Redesigning a nanobody against a family 2 glycosyl transferase

The starting design is a nanobody of 113 residues: EVQLVESGGGVVQPGGSLRLSCVASRITYNIVAMAWYRQTPGNQRDWLATIFSNGKRIYADSVKGRFTVSRDNAKNTVYLQMNSLRPEDTALYYCRDDTYQYWGQGTLVTVSS

Its target is a family 2 glycosyl transferase from Bacillota, or possibly one domain of it: MSRIQLLVAAVQQDTEELPSKMNIQSDAVIVNQCDRDLTEENDYTDRLGKSHVIKTINKAERGVGLSRNLALKNADHELLQFIDEDIVLDDGYTALMENEFDSHPEADMLLFNVKAVEGRQTYHNTDFARVTWKNYGRYPAYAIAARTAALKGINVKFSVLFGGGAKYSNGEDSLFLHDCLKKGLKIYRTGVSIGHEESDRPSTWFTGFNDKFFFDRGVLYHFLYGALAGAMSLRFLLVHRDEMCREKSVWQCYRLMKKGIRQGRLERL

Co-folded model of the target and the binder:
């Protein structure tokens, strides 16, 4: 039994080939969203000749929040790492990650580097440092490793309203980390890299700075900021106006975000 | 971005020893770990050893006990001492920055009788 268990989110994958494609070198839970329900456990031999246990959960459903919550529910190892199907892990990632956790007993959660395809990188760590309300918002779920008992003990789940396959695009990662911080989880970033993305196609989740983008972000901001959502929305737009407010004025974008905030008051996480 | 240059490769007899060097330059960030890999034709790169900024060292099972990674911070250099070399250790050896995943150009080691 490895100390680390991967929690893999996948859609329509060949789950017999996926572990070797990702270079998995530990035990894993693979949640594969497809057109059937079937759970199985199989032995898998990695490229270094070591045997691991892969629990595969096929589910006839869609939504990245549902997938990650199901994987987390099934997590039973000392350490966990959320990861996506299109990530190829570095040889020896288990030793790298174990060393980071052993060297930093104060950390409940560590955010590792994963190199994205050109043009899709949203973060990069160069140091070990605390993650706080000031800097949590750029991290994707596939950066997240945690001590399983600590994470499960705070009873935080990914939202099923946000993210791929959900009602609102983007934000499930930020909301999850926001909720972890709210519950007092000690989150740190690390400059250690564990793998890279090998996707040939652009993300289907970002379609530009259109009406839906601002509306959905308003919905998200309701849950992140509550009564401050309006003020934080204006700040966001002013900081990013040159990039995001080229076809619509700051005011037009703000009205869309305010509509989203009002919609957020009608939603239930 | 960091520039990594490996050196010290060459031809050695089975049972022999060789020491590889990896010199890092243009360092603009904290390098948290440096790693050694090797590659044979037609295969992907195999991880061998990592040395962390805190001095901890980890090794792949295939080389544990024969290879030692070390560093000299004054020279920005990481070393791989290879002992009891075998013909199957013949490969192109790379160093890698584990912060940004930059690679050196590689240095060739041939173990031949």
């Amino acid at each position: 039994m490895s100390r680390i268990q991967l929690l893999v989110a996948a859609v329509q994958q060949d789950t017999e080939e996926l572990p070797s494609k990702m270079n998995i070198q530990s035990d894993a839970v693979i949640v594969n969203q497809c057109d059937r329900d079937l759970t199985e456990e199989n032995d898998y031999t990695d490229r270094l000749g070591k045997s691991h246990v892969i629990k595969t959960i096929n589910k006839a459903e869609r939504g990245v929040g549902l997938s990650r919550n199901l994987a987390l529910k099934n997590a039973d190892h000392e350490l966990l790492q959320f990861i996506d199907e299109d990530i190829v892990l570095d040889d020896g990632y288990t030793a790298l990650m174990e060393n980071e956790f052993d060297s930093h007993p104060e950390a409940d959660m560590l955010l590792f580097n994963v190199k994205a395809v050109e043009g899709r990188q949203t973060y990069h760590n160069t140091d070990f440092a605390r993650v706080t309300w000031k800097n949590y918002g750029r991290y994707p779920a596939y950066a997240i490793a945690a001590r399983t008992a600590a994470l499960k003990g705070i009873n935080v789940k990914f939202s099923v309203l946000f993210g791929g396959g959900a009602k609102y695009s983007n934000g499930e990662d930020s909301l999850f980390l926001h909720d972890c911080l709210k519950k007092g989880l000690k989150i740190y970033r690390t400059g250690v890299s564990i793998g890279h993305e090998e996707s040939d196609r652009p993300s289907t989740w970002f379609t530009g700075f259109n009406d839906k983008f601002f509306f959905d972000r308003g919905v998200l901001y309701h849950f992140l900021y509550g009564a401050l959502a309006g003020a934080m929305s204006l700040r966001f737009l002013l900081v990013h106006r040159d990039e995001m407010c080229r076809e619509k004025s700051v005011w037009q974008c703000y009205r869309l975000m305010k509509k989203g905030i009002r919609q957020g008051r009608l939603e239930r996480l | 971005e960091v520039q990594l240059v490996e050196s010290g490769g060459g031809v050695v007899q089975p049972g022999g020893s060789l020491r590889l060097s990896c010199v890092a330059s243009r360092i603009t960030y904290n390098i948290v770990a440096m790693a050694w890999y090797r590659q044979t034709p037609g295969n992907q790169r195999d991880w061998l050893a990592t040395i962390f900024s805190n001095g901890k060292r980890i090794y792949a099972d295939s080389v544990k006990g024969r290879f030692t990674v070390s560093r000299d911070n004054a020279k920005n250099t990481v070393y791989l001492q290879m002992n009891s070399l075998r013909p199957e250790d013949t490969a192109l050896y790379y160093c890698r920055d584990d912060t940004y995943q930059y690679w050196g150009q590689g240095t060739l080691v041939t173990v031949s009788s």

All structures and outcomes here are computed predictions, and real binding may differ. Residues are numbered sequentially along each chain, not by an antibody scheme.

The binder's CDR2 lies against a target helix, with Thr50, Phe52 and Ile58 gathered around the target's Leu96. In CDR3, Asp98 pairs backbone to backbone with the target's Ser193, and Tyr100 rests on the target's His124 and Thr126. The binder's Asp46, Asp61 and Arg96 form salt bridges with the target's Arg47, Lys50 and Asp90, respectively. Each variant is made from, and compared with, the working design, meaning the best so far.

1. Does changing aspartate 98 to glutamine raise predicted binding? It does. This CDR3 residue keeps its backbone pairing with the target's Ser193, and now also hydrogen bonds to the target's Asp90 and packs against its Leu96. A longer, neutral amide plausibly suits a spot beside an acid and a leucine better than a negative charge does. Gln98 enters the working design.

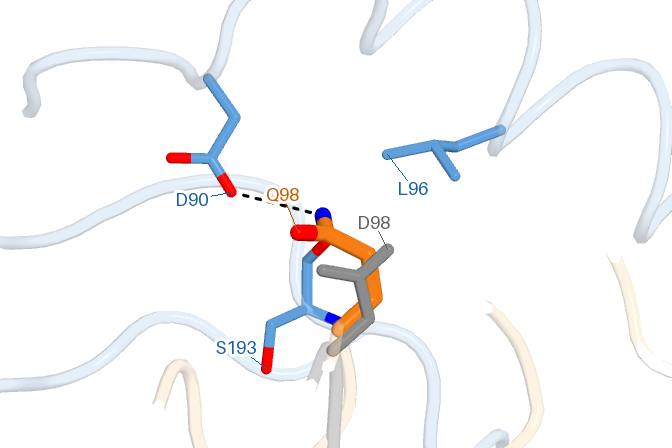
Aspartate 98 to glutamine, with the old side chain gray, the new one orange, and the target's Asp90, Leu96 and Ser193 blue. The close-ups each come from a single predicted structure, whose polar contacts are dashed; only those that persist from model to model count as bonds in the text.

2. Is complex formation favored or disfavored by changing phenylalanine 52 to leucine together with threonine 99 to tryptophan? Strongly disfavored, in the prediction. In CDR2, residue 52 leaves the target's Leu96 and Asn99 for its Val192. In CDR3, Trp99 packs against target residues including Asn113, Lys115 and His124, but the threonine's hydrogen bonds disappear, as does Gln98's backbone pairing with the target's Ser193. Either change could be responsible, and neither is kept.

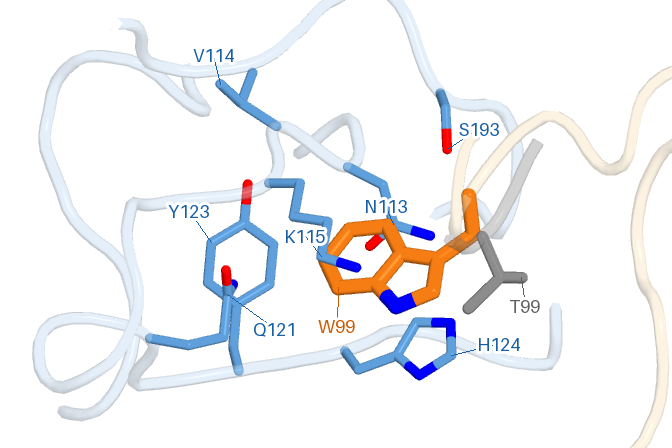
Threonine 99 to tryptophan near the target's Asn113, Lys115, Gln121 and His124, with the old binder laid onto the new pose.

3. Could phenylalanine 52 to leucine alone boost affinity? No, predicted binding falls sharply. The phenylalanine ring lies on the target's Leu96 and Asn99, whereas the leucine variant cannot be placed reliably, so its contacts are unknown. This change is damaging even without Trp99, perhaps because a smaller, branched side chain cannot replace the ring's flat face. Phe52 stays.

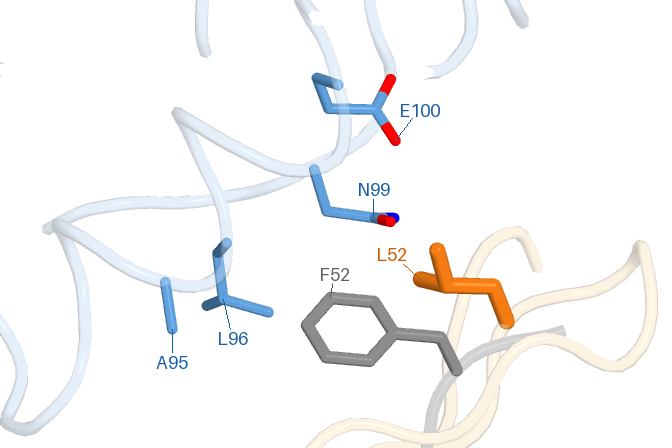
Phenylalanine 52 to leucine beside the target's Ala95, Leu96, Asn99 and Glu100.

4. Which way does predicted binding move on changing glutamine 98 to lysine? Downward. Lysine forms a salt bridge with the target's Asp90 and preserves the pairing with its Ser193, but no longer packs against its Leu96. The binder's Thr99 and Gln101 also lose hydrogen bonds to the target backbone. The charge pair apparently fails to repay these losses, and Gln98 remains.

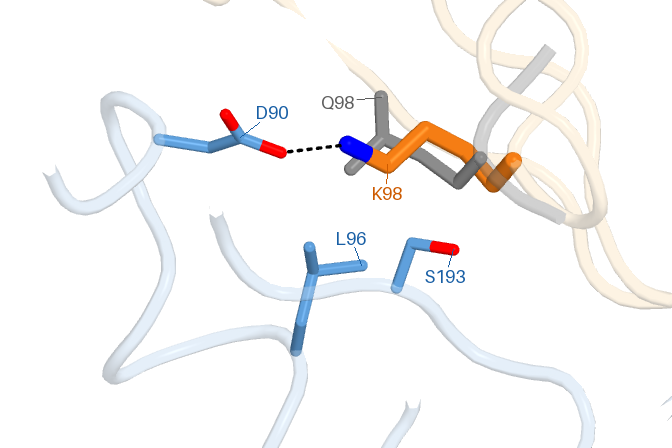
Glutamine 98 to lysine with the target's Asp90, Leu96 and Ser193.

5. Is changing phenylalanine 52 to arginine expected to raise binding? It isn't; modelled binding drops a long way. Arginine reaches the target's Glu100 for a salt bridge but abandons the packing on its Leu96 and Asn99. Covering this part of the helix seems to be worth more than pairing with a nearby charge, and the change is dropped.

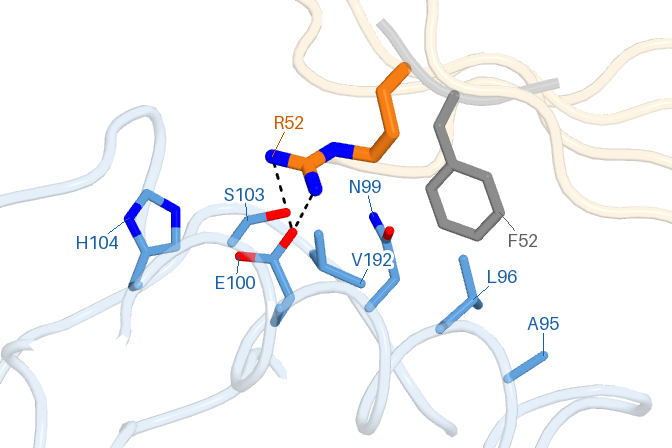
Phenylalanine 52 to arginine near the target's Leu96, Asn99, Glu100 and Ser103.

6. Does changing phenylalanine 52 to tyrosine favor or disfavor the modelled complex? It disfavors it heavily. The ring still lies against the target's Asn99 and gains hydrogen bonds to that residue and to the backbone of Leu96. However, neither residue 52 nor the binder's Gln98 now packs on that leucine. Accommodating the hydroxyl may spoil a close nonpolar fit, and the working design keeps Phe52.

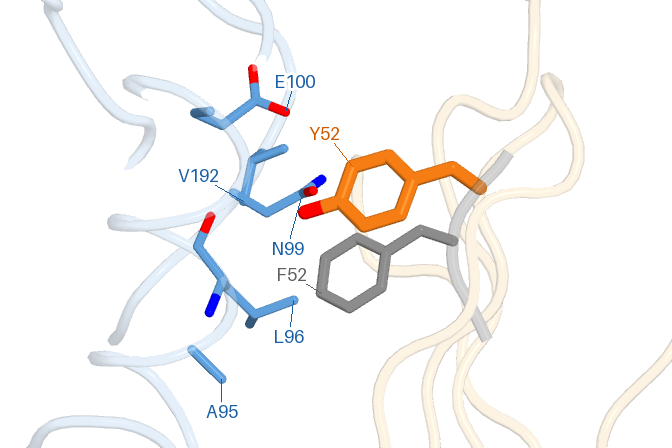
Phenylalanine 52 to tyrosine beside the target's Leu96, Asn99 and Val192.

7. Could changing tyrosine 100 to tryptophan strengthen the binder's hold? No, binding is expected to stay about level. This CDR3 residue remains on the target's His124 while trading contact with Thr126 for Gln121, and neighboring binder residues both gain and lose hydrogen bonds. The site appears to have room for a larger ring without rewarding it, so Tyr100 stays.

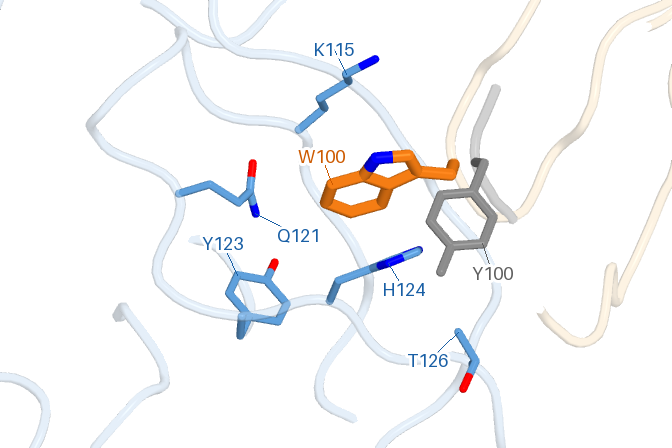
Tyrosine 100 to tryptophan with the target's Gln121, His124 and Thr126.

8. Where does predicted binding go when phenylalanine 52 to tryptophan is combined with tyrosine 100 to valine? Nowhere much; it stays roughly flat. Trp52 preserves the packing on the target's Leu96 and Asn99 and adds a hydrogen bond to its Glu100. Val100 only grazes the target's His124 and Ser193, giving up the tyrosine's fuller contact. Both changes may be harmless, or a gain may offset a loss. Neither is carried forward.

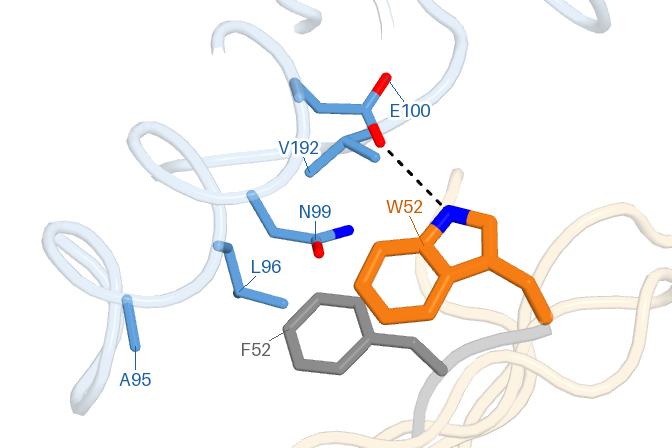
Phenylalanine 52 to tryptophan beside the target's Leu96, Asn99 and Glu100.

9. Does changing tyrosine 100 to phenylalanine raise computed binding? It doesn't; the result is about the same. Phenylalanine rests on the target's His124 and Thr126 just as tyrosine does, which suggests that the hydroxyl contributes little. The working design is unchanged.

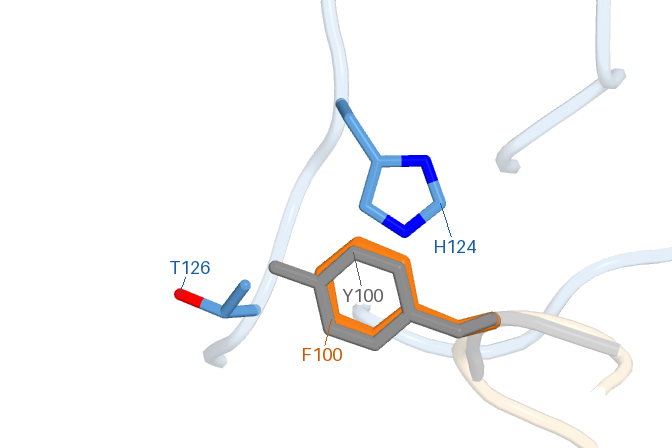
Tyrosine 100 to phenylalanine with the target's His124 and Thr126.

10. Is complex formation helped or hindered by changing tyrosine 29 to serine along with asparagine 54 to serine? Helped, according to the prediction. Residue 29 in CDR1 stops packing on the target's Thr126, residue 54 in CDR2 loses its hydrogen bond to the target's Ser103, and neither serine makes a lasting contact. Elsewhere, the binder's Asn30 gains a hydrogen bond to the backbone of the target's Thr126, Gln44 gains one to the target's Arg47, and Val32 settles on the target's Gly191. Smaller side chains may let the binder seat better, though neither change can be credited alone. Both join the working design.

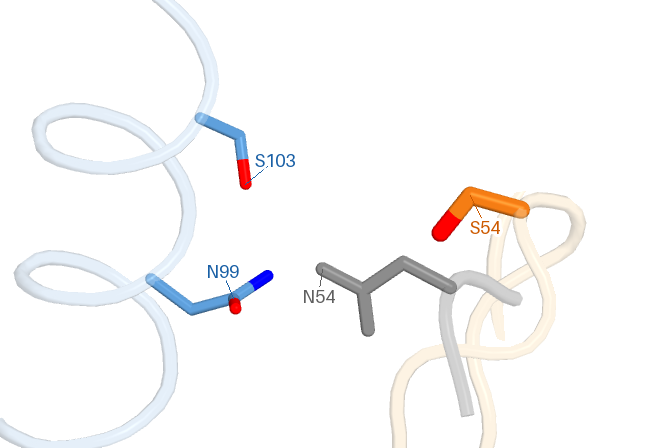
Asparagine 54 to serine near the target's Asn99 and Ser103.

11. Could changing arginine 57 to lysine boost affinity? No, predicted binding stays about level. Neither side chain at this CDR2 position engages the target consistently, and the positive charge is conserved, so the interface probably feels little difference. Arg57 is retained.

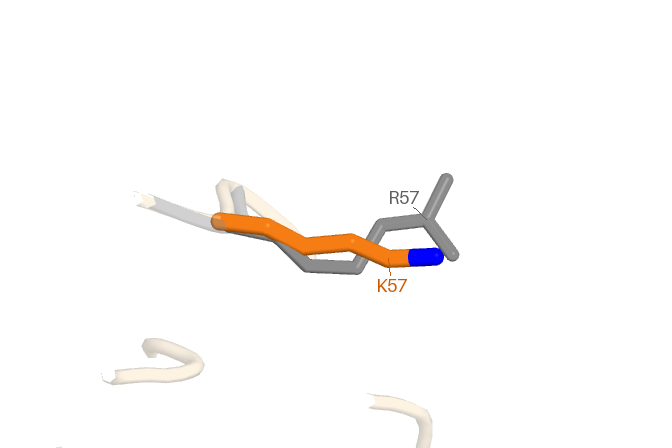
Arginine 57 to lysine, with no target residue near enough to be drawn.

12. In which direction does modelled binding move on changing tyrosine 100 to serine? Steeply downward. Tyrosine covers the target's His124 and Thr126, but the serine variant has no dependable placement from which to read contacts. Since phenylalanine and tryptophan are tolerated here, as is valine in the company of Trp52, serine may simply offer too little nonpolar surface. Tyr100 stays.

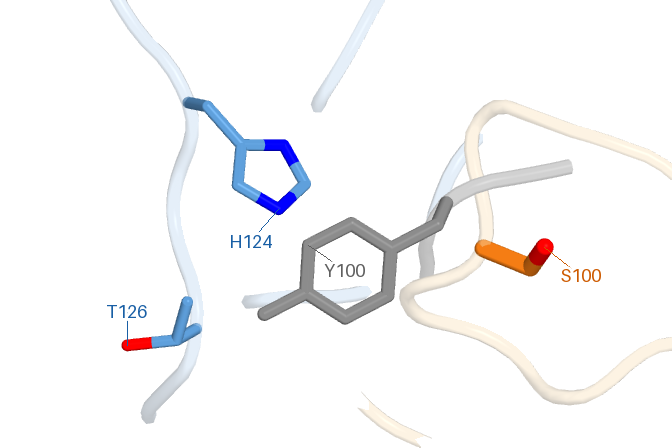
Tyrosine 100 to serine with the target's His124 and Thr126.

13. Does changing lysine 56 to asparagine raise predicted binding? It does, by a large margin. In the working design this CDR2 lysine only brushes the target's Asn99, whereas asparagine hydrogen bonds to both Asn99 and Ser103 on the target helix. A short amide that can donate and accept hydrogen bonds seems better matched to these neutral polar residues than a long, flexible cation. Although the binder's Asn30 loses its bond to the target's Thr126, Asn56 is carried forward.

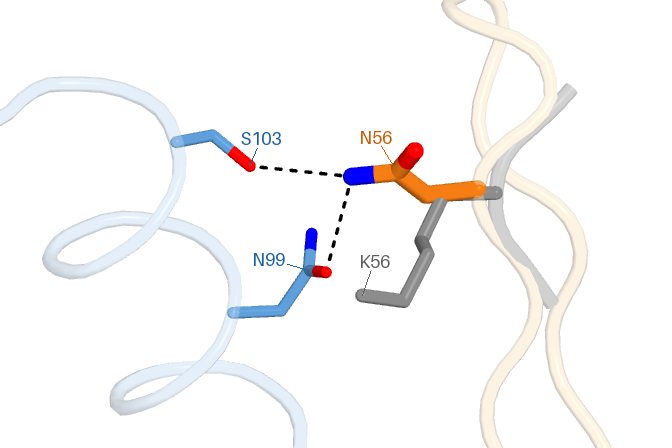
Lysine 56 to asparagine beside the target's Asn99 and Ser103.

14. Is the modelled complex favored or disfavored by changing threonine 99 to isoleucine? Greatly disfavored. Threonine hydrogen bonds to the target's Gly191 backbone and, through its own backbone, to Ser193. Isoleucine instead engages the target's His124 and Thr126, while the binder's Val32 leaves the target's Gly191 and Val192, and Gln98 loses its bond to the target's Asp90. A small polar residue may help keep CDR3 in position, which would also fit the earlier variant containing Trp99. Thr99 remains.

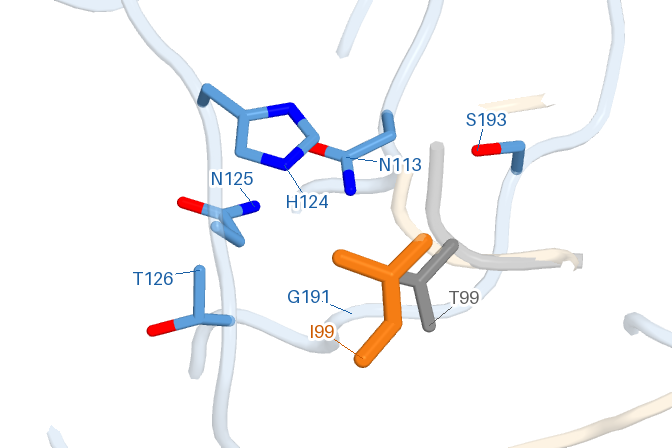
Threonine 99 to isoleucine among the target's His124, Thr126, Gly191 and Ser193.

15. Could changing glutamine 98 to valine tighten binding? No, it is expected to weaken it. Valine keeps the backbone pairing with the target's Ser193 and touches its Val192, but forfeits the hydrogen bond to Asp90 and the packing on Leu96. It probably lacks both the reach and the polar tip that this spot rewards. Gln98 is kept.

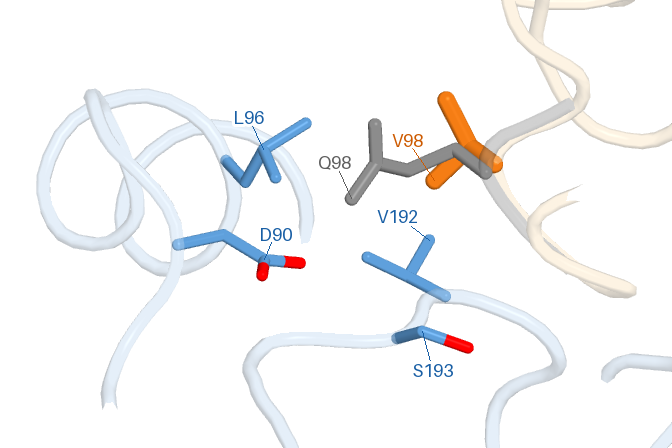
Glutamine 98 to valine with the target's Asp90, Leu96, Val192 and Ser193.

16. Which way does computed binding shift on changing isoleucine 58 to tryptophan? Downward. This CDR2 residue stays on the target's Ala95 and gains packing and a hydrogen bond with its Asn99, but leaves Leu96. The binder's Thr50 also loses that leucine, and Phe52 loses the target's Val192. The bulky ring may disturb the surrounding nonpolar cluster, and Ile58 stays.

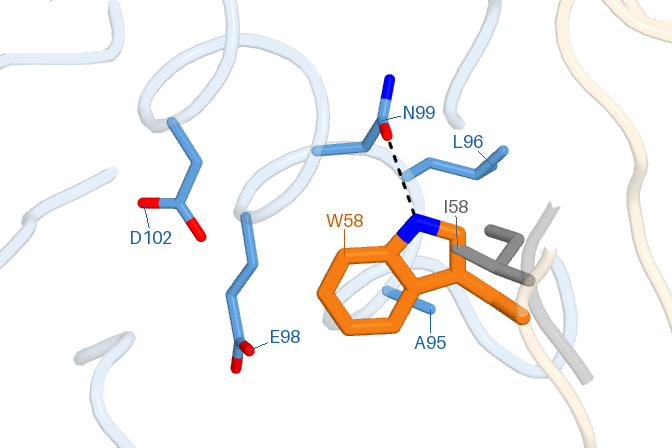
Isoleucine 58 to tryptophan near the target's Ala95, Leu96 and Asn99.

The best design overall combines tyrosine 29 to serine, asparagine 54 to serine, lysine 56 to asparagine and aspartate 98 to glutamine. Its interface is modelled with confidence, and it is predicted to bind far better than the starting design.

Its sequence is: EVQLVESGGGVVQPGGSLRLSCVASRITSNIVAMAWYRQTPGNQRDWLATIFSSGNRIYADSVKGRFTVSRDNAKNTVYLQMNSLRPEDTALYYCRDQTYQYWGQGTLVTVSS

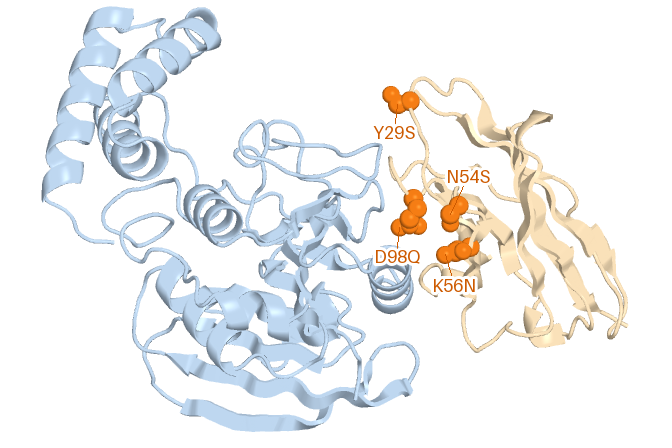
The whole final complex, with the target pale blue, the binder pale orange, and side chains that differ from the start as orange spheres.

The predictions favor a binder that covers the target's Leu96 closely and meets the polar residues around it with neutral amides. In CDR2, this means phenylalanine at 52, isoleucine over tryptophan at 58, and asparagine at 56 facing the target's Asn99 and Ser103. Leucine, arginine and tyrosine are best avoided at 52, where tryptophan appears tolerable but is tested only alongside another change. Serines at binder positions 29 and 54 are favored as a pair.

In CDR3, the predictions favor keeping the backbone paired with the target's Ser193. Glutamine at 98 reaches both Asp90 and Leu96 of the target and outperforms aspartate, lysine and valine. Position 99 does better with threonine than with a larger hydrophobic residue, while position 100 accepts tyrosine, phenylalanine or tryptophan against the target's His124, but not serine. The salt bridges made by the binder's Asp46, Asp61 and Arg96 are still present in the final design, though their worth is untested. Above all, the predictions argue against gaining a salt bridge or hydrogen bond at the cost of packing on the target's Leu96.